Side-chain changes in a nanobody designed against a molybdopterin synthase subunit

The target was the sulfur carrier subunit of molybdopterin synthase from Chloroflexota, with the sequence: MSGYSVNHIKLLFFATIRDRIGMKSLELDVPSDMTVKKLKEKLAEEYPGLKDSMKSVLIAVNHEYAFDEAILPGDAEIALFPPVSGG

The binder was a nanobody, numbered sequentially along its chain, which started as: EVQLVESGGGLVQPGGSLTLSCAASGFTSSRSLDAWYRQAPGKKRELVARISSSGMRVYMDSVKGRFTISRDNAKNSVYLQMNSLRAEDTAVYYCAKLAVEQYGDPVYRKEYWGQGTLVTVSS

Here is the predicted structure of the unmutated complex.
């Protein structure tokens, strides 16, 4: 039987996102088909104080901004920034 | 030196169309997030649309289906096609580029803004 694939990722939290979650970084394993959208949903569920933040957060994957449909590569470094003024 | 210059604004009747352009100079990163914002008199600036380096697009709800953001990397330009314009679309439109310069504490997200171009939708 084929094994289930996982990717190890590192999240970096900045500014008001960091303040609300109470940590600078978090490492976790995710399915190899994890998307930015599903990551945001996971964070909102596990950290309810971030629920509203996840509606407007800007996500960079390996120094490149990514949107909901993007699949996270293995060993991804993911920066979570608050929005610019106005969104 | 990075400069963003918007063009294409003007006076248009309800139901009309305009294409806004944003030409960038001095910018060398293909990894930027490009966006259009607008600000109507007496209101706060709001996001209209954005496009990622990979071409993914996001729109505010009120413009979905009417506005299209696009990018031409060869011309270092970003566009906003605005169709079916309404009076409530009247605003100064700004283009912006966001780049991730470095990770670390403090983190720098560089923001570059154009001067704005006025769109007036009026009979």
């Amino acid at each position: 039987m084929s094994g289930y694939s996982v990717n190890h990722i590192k999240l970096l939290f900045f500014a008001t996102i960091r303040d609300r979650i109470g940590m600078k970084s978090l490492e976790l394993d995710v399915p190899s088909d994890m998307t930015v959208k599903k990551l945001k949903e996971k964070l909102a569920e596990e950290y309810p104080g971030l629920k509203d933040s996840m509606k407007s957060v800007l996500i960079a994957v390996n120094h490149e901004y990514a949107f909901d449909e993007a699949i996270l590569p293995g060993d991804a470094e993911i920066a979570l920034f608050p929005p610019v003024s106005g969104g | 030196e990075v400069q963003l210059v918007e063009s294409g604004g003007g006076l248009v009747q309800p139901g009309g169309s305009l294409t806004l352009s944003c030409a960038a100079s001095g910018f060398t990163s293909s990894r930027s997030l490009d966006a259009w914002y607008r600000q109507a008199p007496g209101k706060k600036r709001e996001l209209v649309a954005r496009i990622s380096s990979s071409g993914m697009r996001v729109y505010m709800d009120s413009v979905k289906g009417r506005f299209t953001i696009s990018r031409d990397n060869a011309k270092n330009s970003v566009y906003l096609q605005m169709n079916s314009l309404r009076a409530e679309d009247t605003a100064v439109y700004y283009c912006a580029k966001l780049a991730v310069e470095q990770y670390g504490d403090p983190v720098y997200r560089k923001e570059y803004w154009g001067q704005g171009t006025l769109v007036t939708v009026s009979s």

The target site combined hydrophobic strand residues, including Phe14 and Phe81, with two loop segments, Asn62 to Phe67 and Pro82 to Gly86. All structures and outcomes here were computed predictions, and none was measured in a laboratory. Each candidate was made by changing the running best, initially the starting nanobody, and was compared with it.

Candidate 1 combined Arg31Asn, Leu98Ser and Val107Tyr, and ranked worse. Binder Arg31 had rested against target Glu64, Leu98 against target Tyr65 and Val84, and Val107 against target Phe14 and Phe81. No reliable pose emerged. Disturbed hydrophobic packing was plausible, but no single change could be blamed.

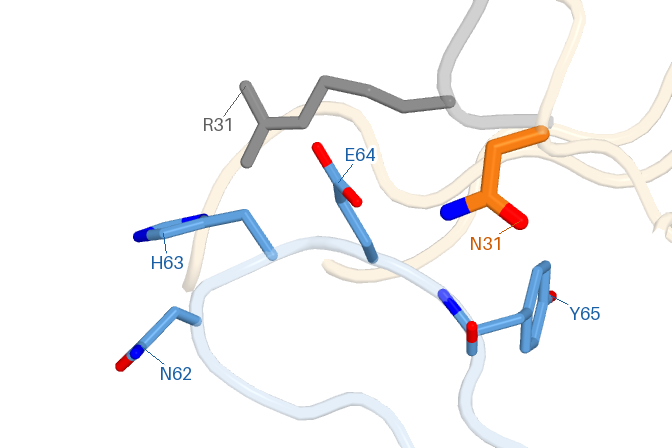
Arg31Asn near target Asn62 to Tyr65, with the old side chain gray, the new one orange and target residues blue. The close-ups each come from a single predicted structure, whose polar contacts are dashed; a bond that most other predictions lack is treated as absent in the text.

Candidate 2, with Arg31Asn, Met56Ser and Glu111Pro, also ranked worse and could not be placed with confidence. Besides shortening Arg31, it removed a CDR2 methionine lying against target Phe67 and Glu69, and put a backbone-restricting proline where CDR3 had met target Val84.

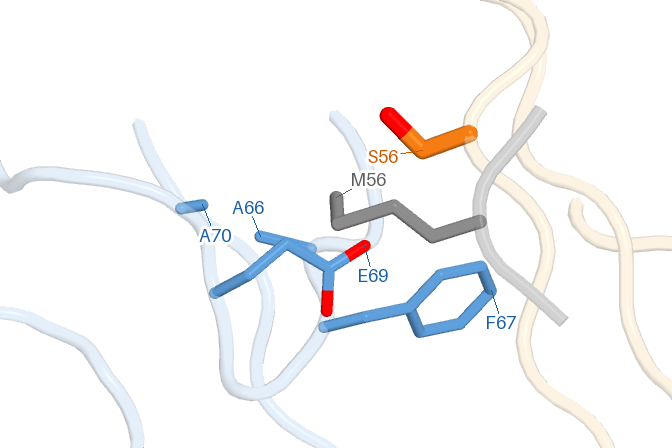
Met56Ser near target Ala66, Phe67, Glu69 and Ala70.

Leu98Asp alone ranked worse as candidate 3. The CDR3 leucine had nestled against target Tyr65 and Val84, where burying a carboxylate would probably be costly. The aspartate's own placement was uncertain.

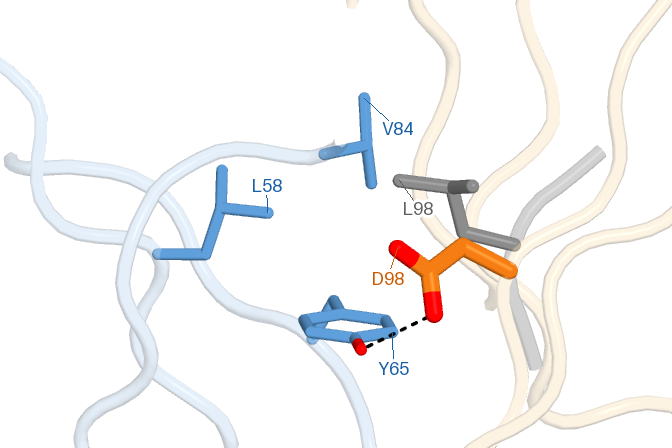
Leu98Asp near target Leu58, Tyr65 and Val84.

Candidate 4 carried Leu98Arg, Val100Trp and Arg109Trp, and ranked worse. All three original side chains had touched target Tyr65, and binder Arg109 had hydrogen-bonded to the backbone of target Pro82. Three bulky replacements may have crowded this patch, though there was no dependable pose to confirm it.

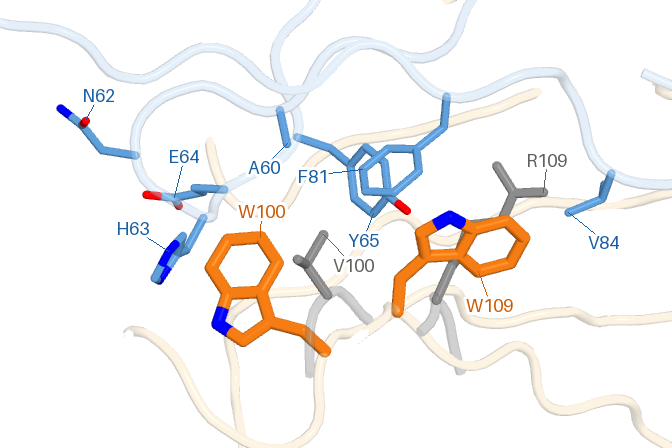
Val100Trp and Arg109Trp, overlaid on the earlier pose, near target His63, Tyr65, Phe81 and Val84.

Pairing Leu98Val with Glu111Phe gave candidate 5 a worse ranking. Both original residues had contacted target Val84, and the new arrangement was unresolved. Valine may have lacked leucine's reach, or phenylalanine may have fitted poorly.

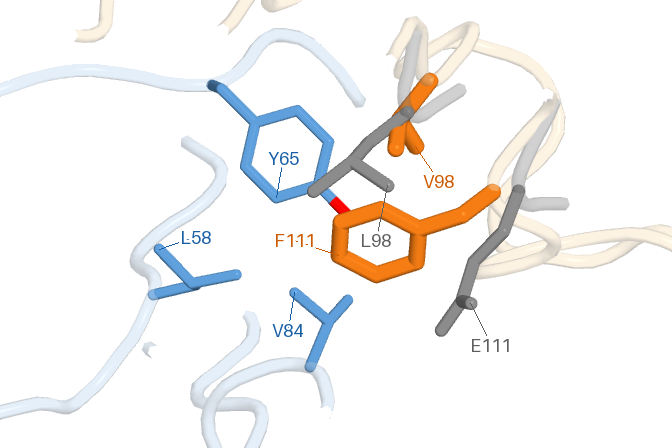
Leu98Val and Glu111Phe, overlaid on the earlier pose, near target Leu58, Tyr65 and Val84.

Candidate 6, with Ser53Lys and Tyr103His, ranked about the same and was not kept. Binder Ser53 had hydrogen-bonded to target Glu64, while the tyrosine had covered target Leu12, Phe14, His63 and Ala79. The new pose was uncertain, so contacts could not explain the tie.

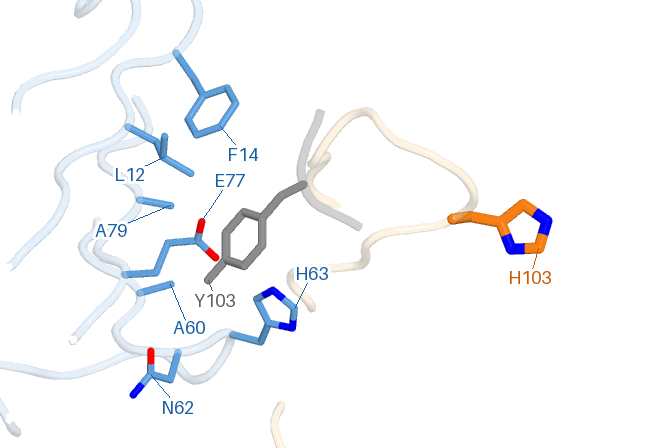
Tyr103His, overlaid on the earlier pose, near target Leu12, Phe14, His63 and Ala79.

Candidate 7 introduced Arg57Thr, Ala99Val and Tyr108Arg, ranked better and became the running best. Binder residue 57 only grazed target Phe67 before and after, residue 99 lost a marginal contact with target Tyr65, and residue 108 had no lasting contact in either form. Direct contacts did not explain the gain, which may have come from loop conformation.

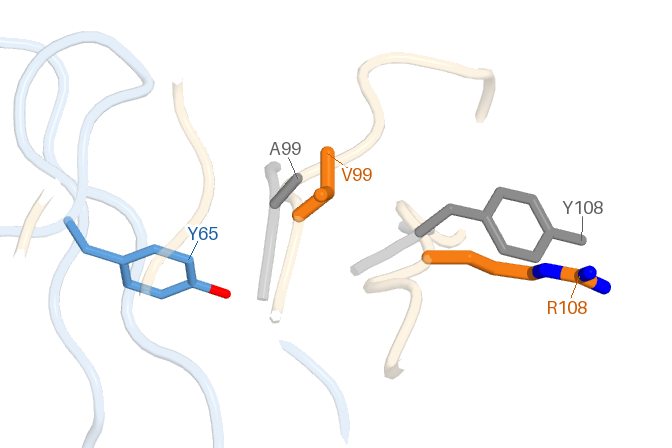
Tyr108Arg and Ala99Val, shown with target Tyr65.

Ser52Arg, the only change in candidate 8, ranked better and was carried forward. The CDR2 serine had touched only target Phe67. Arginine lay along target Glu64, Ala66 and Phe67, formed a salt bridge with Glu64, and hydrogen-bonded to the target backbone at Val61, Glu64 and Tyr65. This wider hold on the loop apparently outweighed losses elsewhere: binder Arg31 gave up its salt bridge to target Glu64, and binder Tyr37 left target Val84 and Gly86.

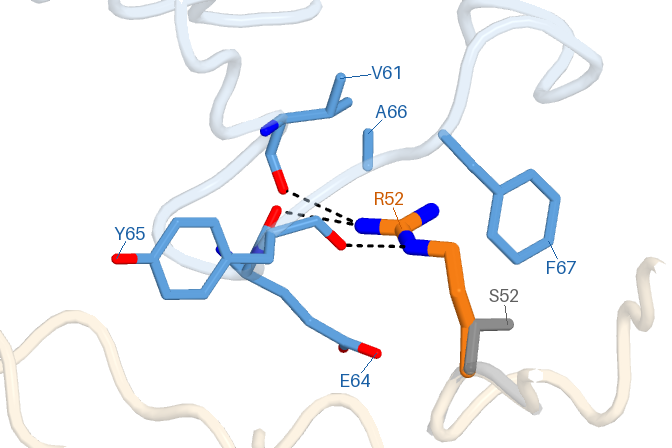
Ser52Arg, with the old binder overlaid on the new pose, near target Val61 and Glu64 to Phe67.

Candidate 9 combined Arg50Tyr, Val100Leu and Arg109Leu, and ranked far worse. The tyrosine still met target Phe67 and both leucines met target Tyr65, but binder residue 109 no longer reached target Val84. The pose moved, and binder Arg52 lost its packing with target Ala66 and Phe67 and its hydrogen bond to the Glu64 backbone. The new side chains may thus have fitted at the expense of CDR2's hold.

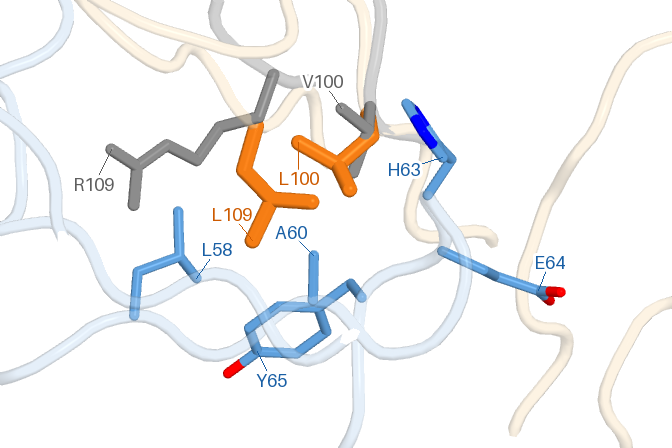
Arg109Leu and Val100Leu, with the old binder overlaid on the new pose, near target His63, Glu64 and Tyr65.

With Met56Tyr and Thr57Trp, candidate 10 ranked far worse. The methionine had lain against target Phe67 and Ala70, while the threonine only brushed Phe67. No trustworthy pose was obtained, perhaps because adjacent aromatic side chains were too bulky there.

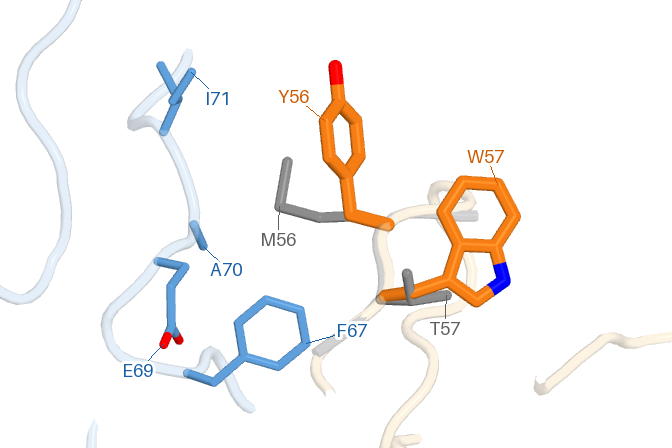
Met56Tyr and Thr57Trp, overlaid on the earlier pose, near target Phe67, Glu69, Ala70 and Ile71.

Candidate 11, Pro106Thr, ranked better and replaced the running best. The proline had made no steady contact, and threonine only skimmed target Leu12 and Phe14, but the nanobody shifted. Binder Tyr37 regained target Val84 and Gly86, and binder Leu33 traded target Phe67 for Leu58. Binder Arg50 also left Phe67, and binder Arg52 lost its hydrogen bond to the target Glu64 backbone. Removing proline's constraint may have let CDR3 settle more favorably.

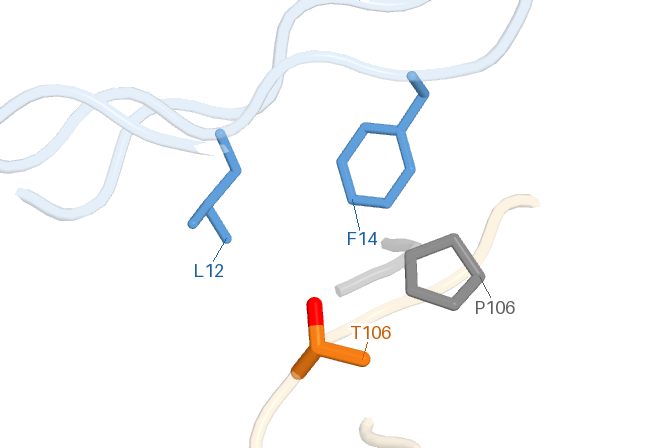
Pro106Thr, with the old binder overlaid on the new pose, near target Leu12 and Phe14.

Leu98Asp returned in candidate 12 and ranked far worse. Leucine had still been seated against target Tyr65 and Val84, and aspartate again left the pose undefined, supporting the inference that this spot needed a nonpolar side chain.

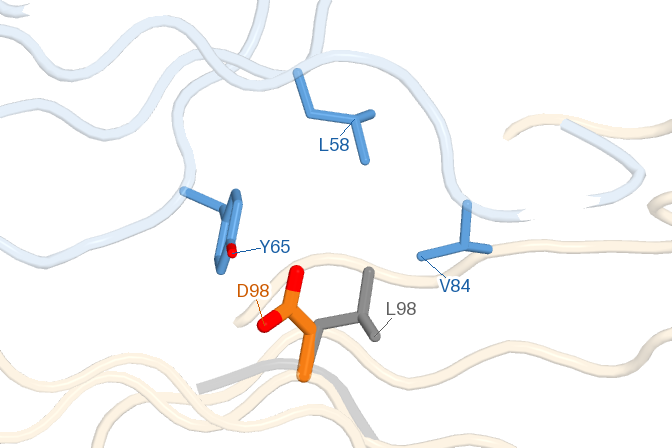
Leu98Asp, overlaid on the earlier pose, near target Leu58, Tyr65 and Val84.

Arg31Tyr, Arg52Leu and Arg109Met together ranked far worse as candidate 13. The arginines had hydrogen-bonded to the target backbone at Asn62, Ala66 and Pro82, respectively, and the first had also formed a salt bridge with target Glu64. Losing these polar links at once may explain why no convincing pose remained.

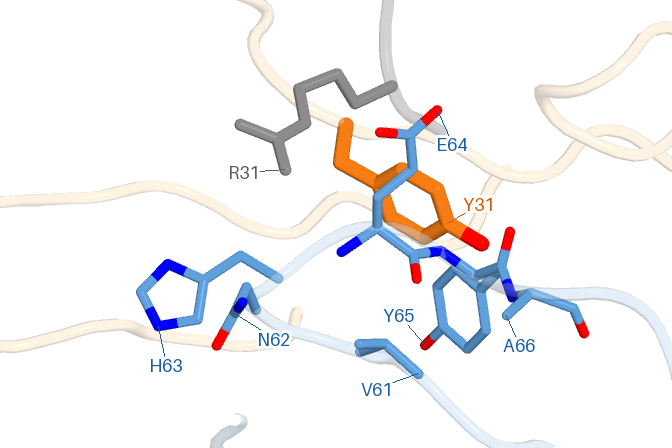
Arg31Tyr, overlaid on the earlier pose, near target Val61 to Ala66.

Candidate 14 carried only Arg109Tyr and ranked far worse. Arginine had leaned on target Phe81 while hydrogen-bonding to the backbone of target Pro82. The stiffer tyrosine probably could not do both, although its position was not reliably predicted.

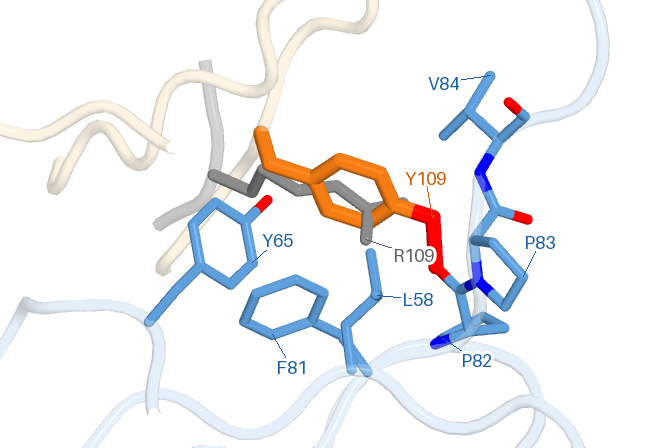
Arg109Tyr near target Tyr65 and Phe81 to Val84.

Candidate 15 paired Arg52Phe with Ser54Gly and ranked better, so both were kept. Phenylalanine gave up arginine's hydrogen bond to the target Ala66 backbone, but retained packing with Ala66 and Phe67 and added target Tyr65. Glycine lost serine's contact with Phe67, and binder Leu33 left target Leu58. An aromatic ring may have suited this aromatic stretch, or glycine may have eased the CDR2 turn; the effects were not separated.

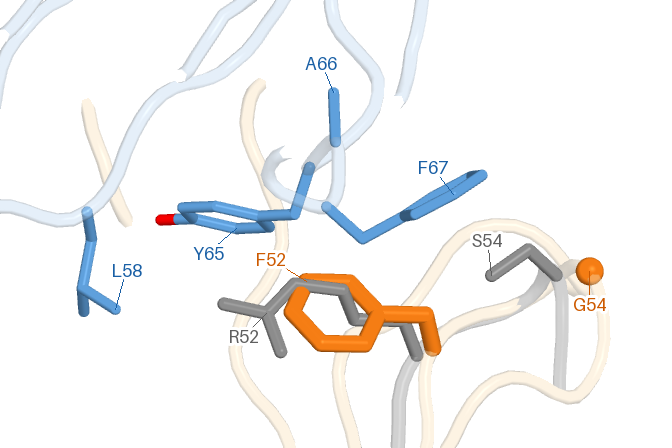
Arg52Phe and Ser54Gly near target Leu58, Tyr65, Ala66 and Phe67.

Arg50Tyr on its own, candidate 16, ranked far worse. The CDR2 arginine had made only glancing contact with target Leu58, and the variant had no dependable pose. So slight a contact did not account for the drop, though the ring may have lacked room.

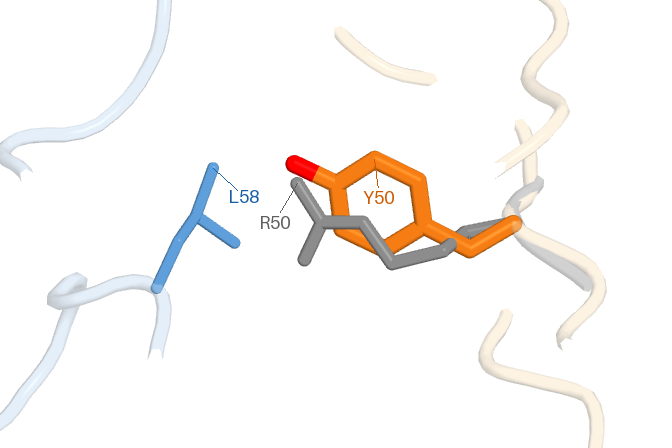
Arg50Tyr, overlaid on the earlier pose, near target Leu58.

The overall best was candidate 15, which ranked far better than the start and had a confidently predicted interface. It carried Ser52Phe, Ser54Gly, Arg57Thr, Ala99Val, Pro106Thr and Tyr108Arg, giving: EVQLVESGGGLVQPGGSLTLSCAASGFTSSRSLDAWYRQAPGKKRELVARIFSGGMTVYMDSVKGRFTISRDNAKNSVYLQMNSLRAEDTAVYYCAKLVVEQYGDTVRRKEYWGQGTLVTVSS

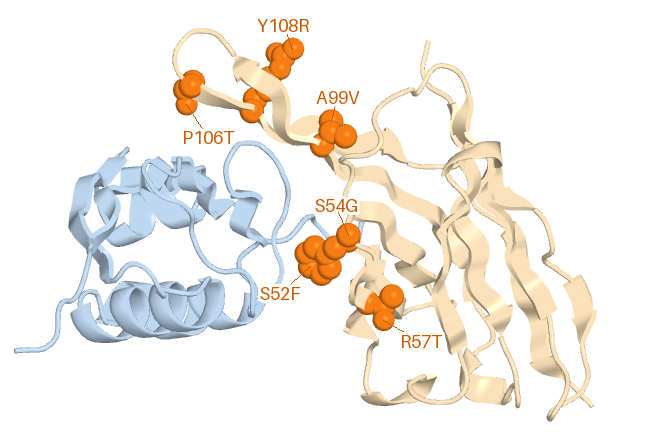
The whole final complex, with the target pale blue, the binder pale orange and side chains differing from the start as orange spheres.

The predictions favored nonpolar cover for target Tyr65, Phe67, Phe81 and Val84. Binder Leu98 spanned Tyr65 and Val84, binder Val100 spanned Tyr65 and Phe81, and binder Met56 lay on Phe67, while framework Tyr37 and Trp113 also met Val84. Binder position 52 favored a large side chain lying along the target loop, either arginine or, alongside Gly54, phenylalanine. Polar links completed the modelled interface: binder Arg31 and Ser53 to target Glu64, binder Gln102 to target His63, and binder Arg109 to the backbone of target Pro82. Threonine was preferred to proline at binder position 106 despite making little contact.

The clearest things to avoid in the binder, each predicted from a lone change, were aspartate at 98 and tyrosine at 50 or 109. Combined changes also argued against paired aromatics at 56 and 57, added bulk across 98, 100 and 109, and removing several interface arginines at once.